The target was an SMI1/KNR4 family protein from the PVC group of bacteria, or possibly one domain of it. The site was a face of beta strands and adjoining loops, where aromatic and aliphatic side chains lay among polar and charged ones.

Target sequence: MVSTLTPLESAVLEALLQPSGDPFDALRQQLAHASVAKREFSGVGFFTHFSLPTDARIRRDLSDCQLGSIGADIAGLQHGAGFLLFVRDGVVSFLEGFSYDEPWPAEVKEFRVYAHQTI

Starting nanobody: QVQLQESGGGLVQPGGSLRLSCAASGRTSSIYFMGWFRQAPGKGREFVASIYWRRDWTDYTDSVKGRFTISRDNAKNTMYLQMNNLKPEDTATYYCARLLVGSGGINKDEASHWGQGTQVTVSS

Predicted structure:
């Protein structure tokens, strides 16, 4: 478990990775050992970048993909937020959260994640 | 509510170059992933390249890596495919597409919108 995830990031990742099987099982294992390398803010959202320790027990064999089945209602956003988890070169790379053309709130206090149709 | 229009195809000799454009109009704020596909006569449509609209995150099929470059100009709502060192096997109708992303990643069979295509012919 990455101890520096925000409550929003934790809720989103839990929801994105709820299904069984790959890539979900492998991503849950990777994220249990990951740390937040940096967080970037874009005015309409954020990018949270991950790093993994050098541990031979951690799978690093995932195909490149993007997961995007989770949105959120967030206080301060009239149109909610979307999220994408990026996988490259076998491992989780970053989580992006973004509004739909609204300024991202200075602080995310109240939110509700939900599954949504493909984006 | 999204319209896609390809341009830039043509006839070119092996080793030559072409640059394809895909202009997007309508509800372009709903575009997150865009891609290029191609279809040769008598064959299925195949993925060529994709780009994440919100940042330069790109993917390519193996046969075009190092020769083709996908790019975007968000101010113009336009995607490009720079095709260099063209080969006869690149001959096809090229389509731009708005791609969908779900729990299993980008699904090339679930593109929500397609352009009408532009012909690229590479012949000696």
């Amino acid at each position: 478990m990455v101890s520096t995830l925000t409550p929003l990031e934790s809720a989103v990742l839990e929801a994105l990775l709820q299904p069984s099987g790959d890539p979900f099982d492998a991503l849950r294992q990777q994220l249990a050992h990951a740390s937040v390398a940096k967080r970037e803010f874009s005015g309409v959202g954020f990018f949270t970048h991950f790093s993994l320790p050098t541990d031979a027990r951690i799978r690093r064999d995932l195909s490149d993909c993007q997961l995007g089945s989770i949105g959120a209602d967030i206080a301060g956003l009239q149109h909610g937020a979307g999220f994408l988890l990026f996988v490259r070169d076998g491992v989780v790379s970053f989580l992006e959260g973004f509004s739909y053309d609204e300024p991202w709130p200075a602080e995310v206090k109240e939110f509700r994640v939900y599954a949504h149709q493909t984006i | 509510q999204v319209q896609l229009q390809e341009s830039g195809g043509g006839l070119v000799q092996p080793g030559g170059s072409l640059r394809l454009s895909c202009a997007a109009s309508g509800r372009t704020s709903s575009i997150y992933f865009m891609g290029w596909f191609r279809q040769a006569p008598g064959k299925g449509r195949e993925f060529v390249a994709s780009i994440y609209w919100r940042r330069d995150w790109t993917d390519y099929t193996d046969s075009v890596k190092g020769r083709f470059t996908i790019s975007r100009d968000n101010a113009k709502n336009t995607m490009y495919l720079q095709m260099n060192n063209l080969k006869p096997e690149d001959t096809a109708t090229y389509y731009c597409a708005r791609l969908l992303v779900g729990s299993g990643g980008i699904n090339k069979d679930e593109a929500s919108h397609w352009g009408q295509g532009t012909q690229v012919t590479v012949s000696s």

Numbering is sequential along each chain and follows no antibody scheme. Every structure and effect on binding here was computed, so each is a plausible estimate with no measurement behind it.

At the start, the nanobody's CDR1 and CDR2 loops placed aromatic rings against target Leu84, Phe86, Phe94 and Phe98, while CDR3 reached target Gln66 and Ile119. Each step applied one or more substitutions to the running best.

## Step 1: I106L

I106L, in CDR3, was predicted to be beneficial. Isoleucine had rested against target Gln66, and leucine kept that contact while adding a backbone-to-backbone hydrogen bond. Moving the side-chain branch away from the backbone may have let the loop settle closer. CDR2 also gained contacts, including a hydrogen bond from binder Asp59 to the same glutamine. Leu106 was carried forward.

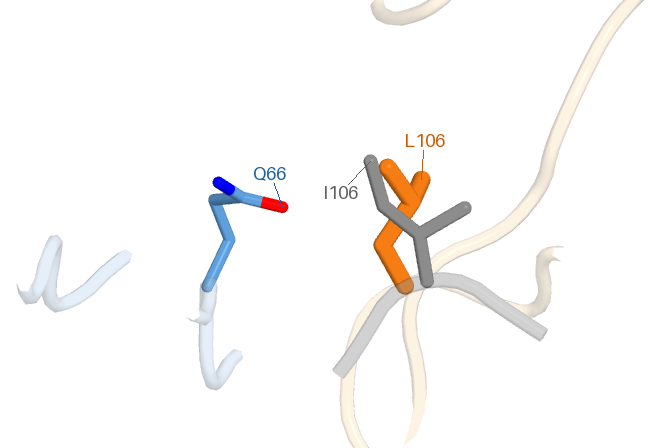
I106L beside target Gln66, with the old side chain in gray, the new one in orange and the target in blue. Only one of the repeated predictions is pictured each time, with dashes for its possible hydrogen bonds; the text counts only contacts that most of the models share.

## Step 2: G104D

The CDR3 substitution G104D was predicted to be deleterious and was dropped. Neither residue made lasting contact with the target, but binder Asp59 lost its links to target Gln66 and Arg88, and binder Leu100 left target Thr118. The cost therefore seemed indirect.

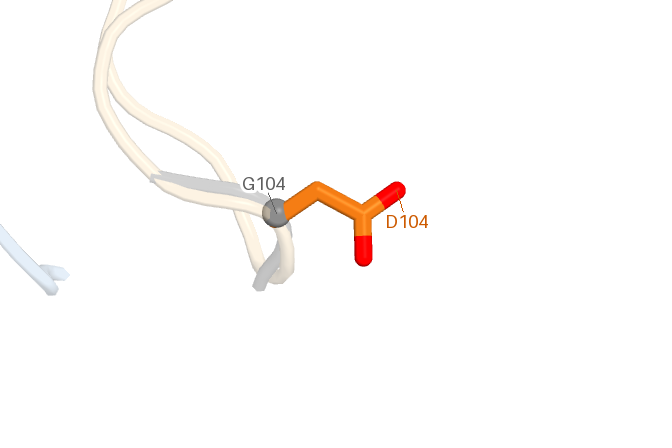
G104D, with no target residue near enough to draw.

## Step 3: Y32S

In CDR1, Y32S was predicted to be deleterious. Tyrosine had lain against target Phe98 and Tyr100, whereas serine only grazed target Ile119, probably being too small to cover the aromatic patch. Two hydrogen bonds to target Gln66 and a salt bridge to target Arg88 also disappeared. The binder kept Tyr32.

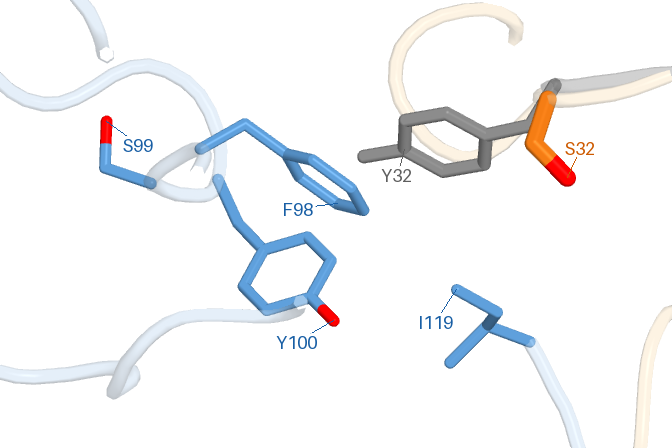
Y32S with target Phe98, Ser99, Tyr100 and Ile119.

## Step 4: Y52A

Y52A, in CDR2, was predicted to be strongly deleterious. The tyrosine had covered target Leu84 and Phe86 and hydrogen-bonded to target Glu96. Alanine has neither ring nor hydroxyl, a likely reason for the drop, although the variant could not be placed reliably on the target.

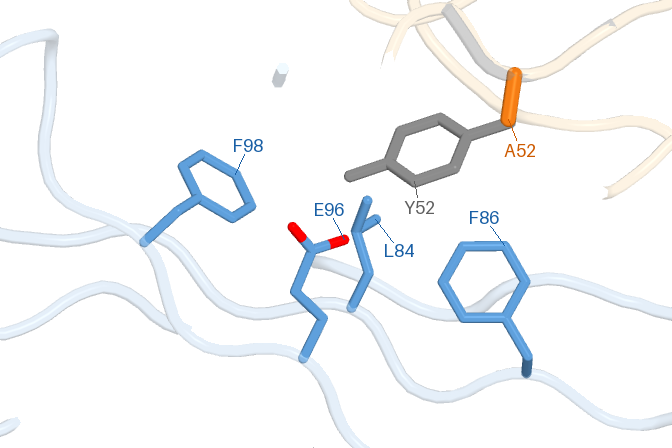
Y52A laid onto the earlier pose, with target Leu84, Phe86, Glu96 and Phe98.

## Step 5: Y52I

At the same position, Y52I was predicted to be strongly deleterious too, again leaving the binding mode uncertain. Hydrophobic bulk alone apparently could not replace a flat ring that also reached target Glu96 with a hydroxyl. Tyr52 stayed in the running best.

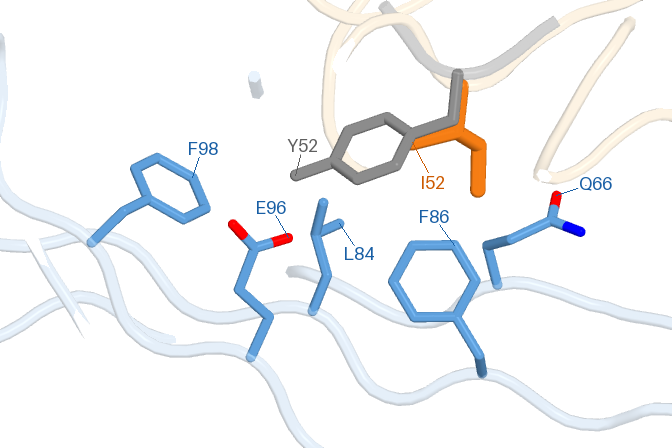
Y52I laid onto the earlier pose, with target Gln66, Leu84, Phe86, Glu96 and Phe98.

## Step 6: S103D and E110G

Together, the CDR3 substitutions S103D and E110G were predicted to be beneficial. Serine had only brushed target Phe24 and Ser69, while aspartate sat against target His116 and hydrogen-bonded to it, a natural pairing of carboxylate and imidazole. Binder position 110 had no persistent partner before or after, and binder Leu100 lost contact with target Ile119.

The new bond offered a plausible explanation, but neither substitution was tested alone. Both were carried forward.

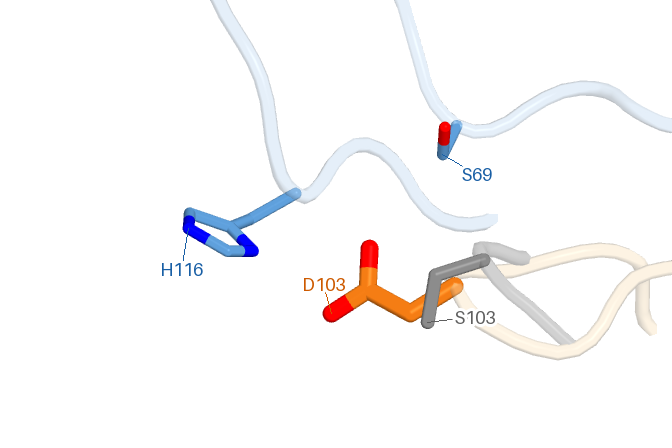
S103D with target Ser69 and His116.

## Step 7: K108L

K108L, also in CDR3, was predicted to be highly deleterious and was discarded. The lysine had no stable contact with the target, and the variant gave no trustworthy complex, so the contacts did not explain this result.

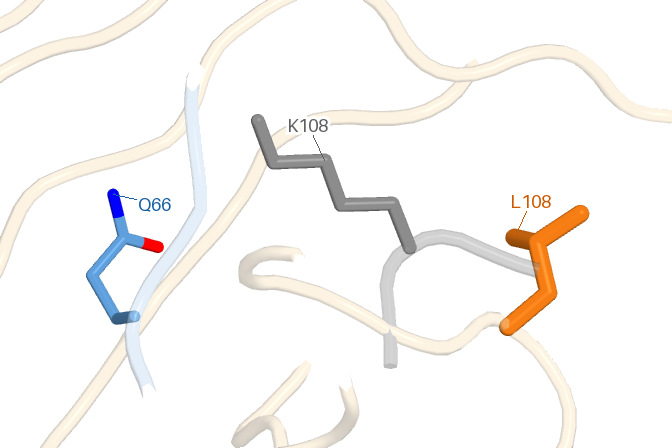
K108L laid onto the earlier pose, near target Gln66.

## Step 8: R55I

Back in CDR2, R55I was predicted to be beneficial. Arginine had formed a salt bridge with target Glu40 and leaned on target Phe47. Isoleucine gave up the bridge but touched both Phe47 and Phe94 of the target. A compact fit against two rings may have been worth more than a charge pair competing with water. Ile55 joined the running best.

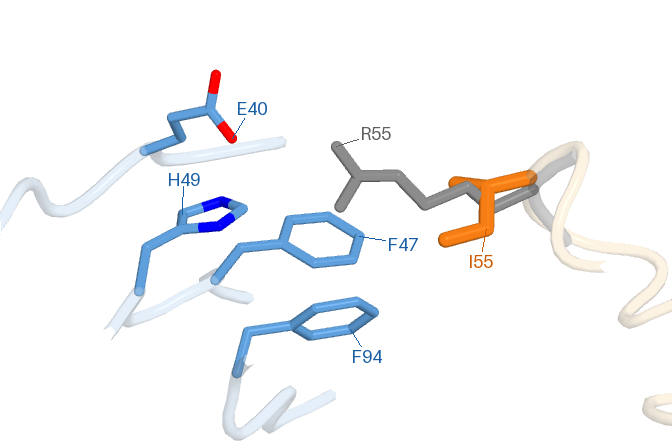
R55I with target Glu40, Phe47, His49 and Phe94.

## Step 9: I55L and V101I

Combining I55L in CDR2 with V101I in CDR3 was predicted to be strongly deleterious. Binder Ile55 had met two target phenylalanines, while binder Val101 had fitted against target Gly68 and Leu84 and shared a backbone hydrogen bond with target Ile119. The variant had no dependable placement, and this step alone could not divide the blame. Neither substitution was kept.

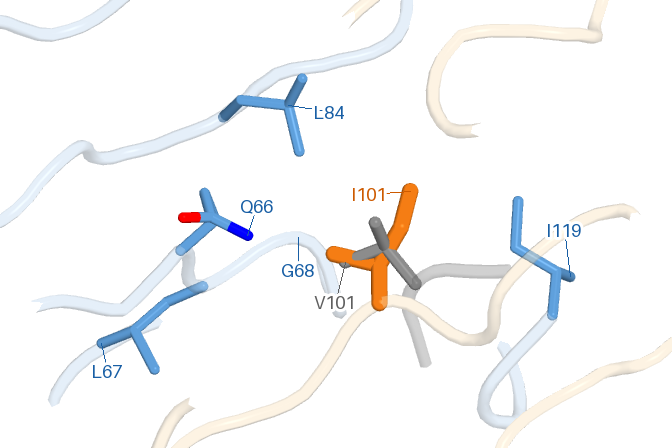
V101I with target Gln66, Leu67, Gly68, Leu84 and Ile119.

## Step 10: L100V and L106I

The CDR3 pair L100V and L106I was predicted to be severely deleterious and was rejected. Valine still touched target Thr118 and isoleucine still touched target Gln66, but the backbone bond to that glutamine moved from binder position 106 to Gly105. Contacts with target Phe98 and Gly68 were lost too, as was the hydrogen bond to target His116. Two side chains branching next to the backbone may have reshaped the loop.

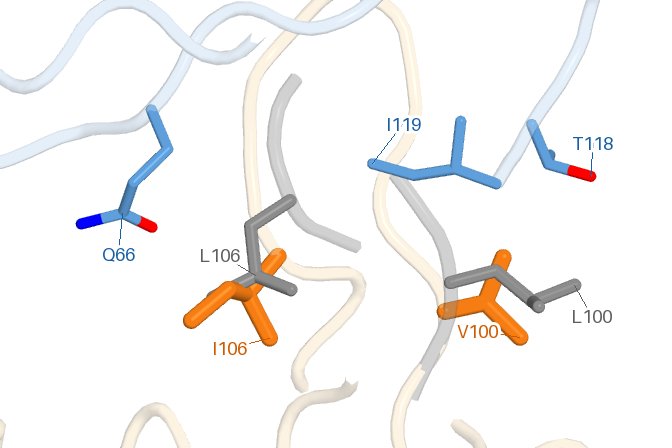
L100V and L106I with target Gln66, Thr118 and Ile119.

## Step 11: G104D

Tried again on the updated running best, G104D was predicted to be neutral and was not adopted. Position 104 still had no regular partner on the target. The contrast with step 2 suggested that its effect depended on the surrounding binder sequence.

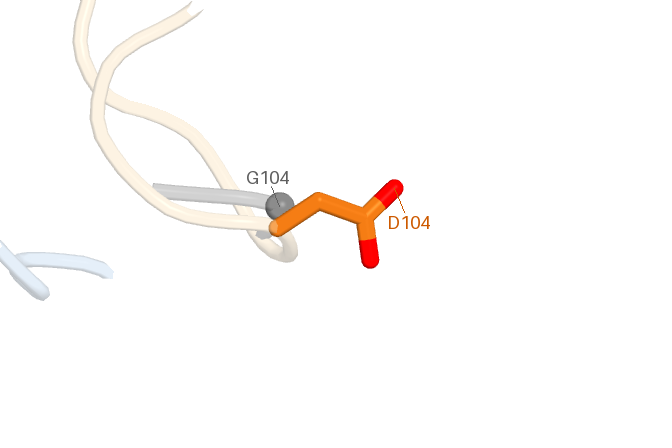
G104D, with no target residue within drawing range.

## Step 12: L100P

L100P was predicted to be strongly deleterious. Proline preserved this CDR3 position's contact with target Thr118, yet binder Leu106 no longer nestled against target Gln66. Proline restricts the backbone and removes an amide hydrogen, which may have distorted the loop. Leucine stayed.

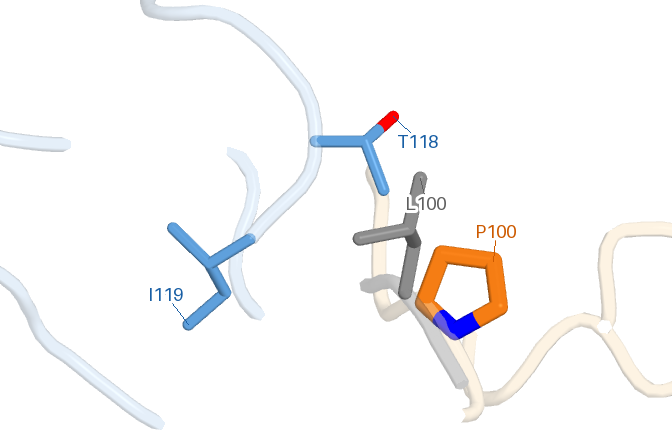
L100P with target Thr118 and Ile119.

## Step 13: L100G

For L100G, the predicted effect was also strongly deleterious, with no reliable bound arrangement. Glycine removed the side chain that had met target Thr118 and probably loosened CDR3. Alongside the valine and proline variants, this hinted that the retained leucine helped shape the loop.

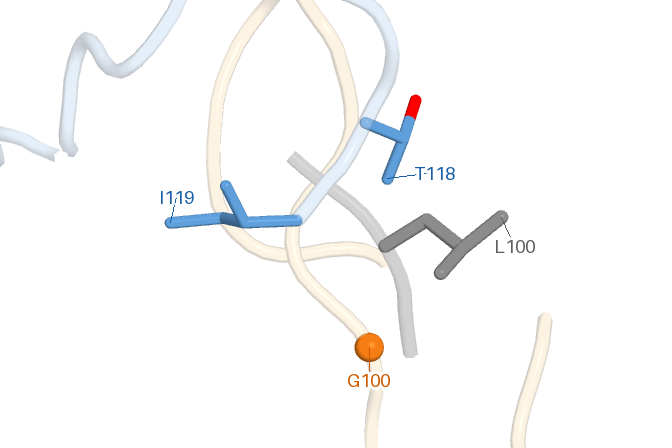
L100G with target Thr118 and Ile119.

## Step 14: Y32L and I55R

Y32L in CDR1, paired with the CDR2 reversion I55R, was predicted to be highly deleterious. Leucine kept contact with target Phe98 but traded target Tyr100 for Ile119. Arginine regained its salt bridge to target Glu40 and lost target Phe94, while binder Asp103 came away from target His116. Both substitutions could have contributed, and neither was retained.

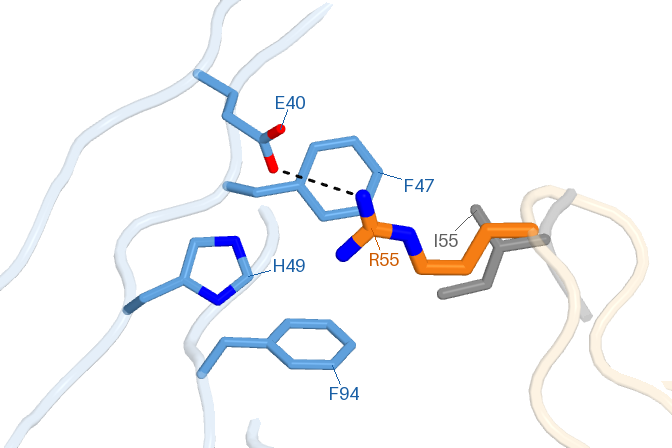
I55R with target Glu40, Phe47, His49 and Phe94.

## Step 15: I55L

On its own, I55L was predicted to be strongly deleterious, so isoleucine remained. It had fitted against target Phe47 and Phe94, whereas the leucine variant could not be positioned with confidence. Because the two are isomers, shape probably mattered beyond hydrophobicity. This substitution could account for step 9, leaving the effect of V101I unknown.

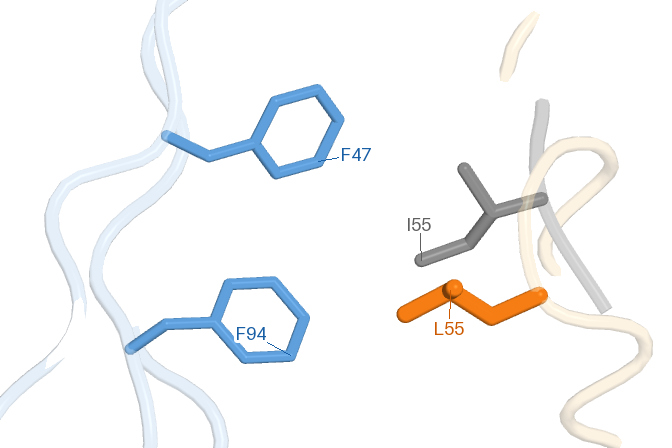
I55L with target Phe47 and Phe94.

## Step 16: F33I

The CDR1 substitution F33I was predicted to be severely deleterious and was set aside. Phenylalanine had spanned target Gln66, Leu84 and Phe86. Isoleucine presumably could not cover the same surface, though the modelled complex was too uncertain to show its contacts.

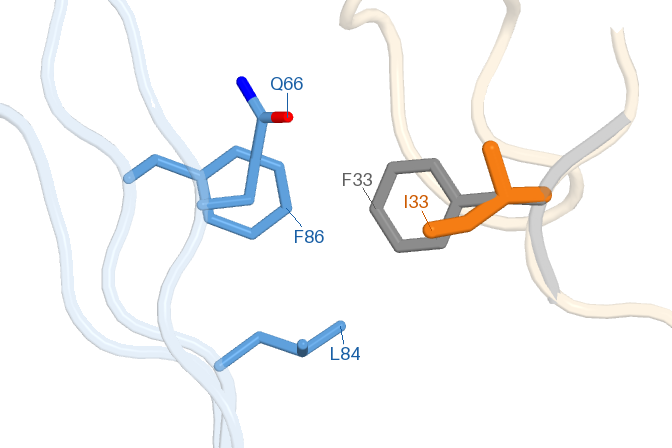
F33I laid onto the earlier pose, with target Gln66, Leu84 and Phe86.

## The final design

The overall best emerged from step 8 and carried R55I, S103D, I106L and E110G. It was predicted to bind far better than the starting nanobody, with a confidently modelled interface.

Final sequence: QVQLQESGGGLVQPGGSLRLSCAASGRTSSIYFMGWFRQAPGKGREFVASIYWRIDWTDYTDSVKGRFTISRDNAKNTMYLQMNNLKPEDTATYYCARLLVGDGGLNKDGASHWGQGTQVTVSS

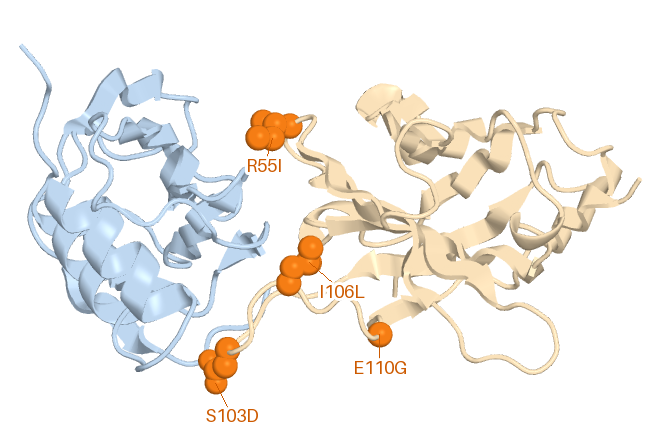
The final complex, with the target in pale blue, the binder in pale orange and side chains that differ from the start as orange spheres.

## What this target wants

The predictions favored aromatic binder residues over the target's hydrophobic strands: Phe33 and Tyr52 on target Leu84 and Phe86, and Tyr32 on target Phe98 and the adjoining Tyr100. Against target Phe47 and Phe94, they preferred isoleucine at binder position 55 to either arginine or leucine. Binder Trp57 added ring contacts and Arg54 a salt bridge to target Glu96, though neither was varied.

In CDR3, the favored arrangement had Leu100 on target Thr118, with backbone hydrogen bonds from Val101 to target Ile119 and from Leu106 to target Gln66. Binder Asp103, introduced together with Gly110, engaged target His116.

The predictions argued against replacing the tested rings with small or aliphatic side chains, putting glycine or proline at binder position 100, and changing binder Lys108 to leucine. Neither a conservative swap nor a position without direct contacts could be assumed harmless.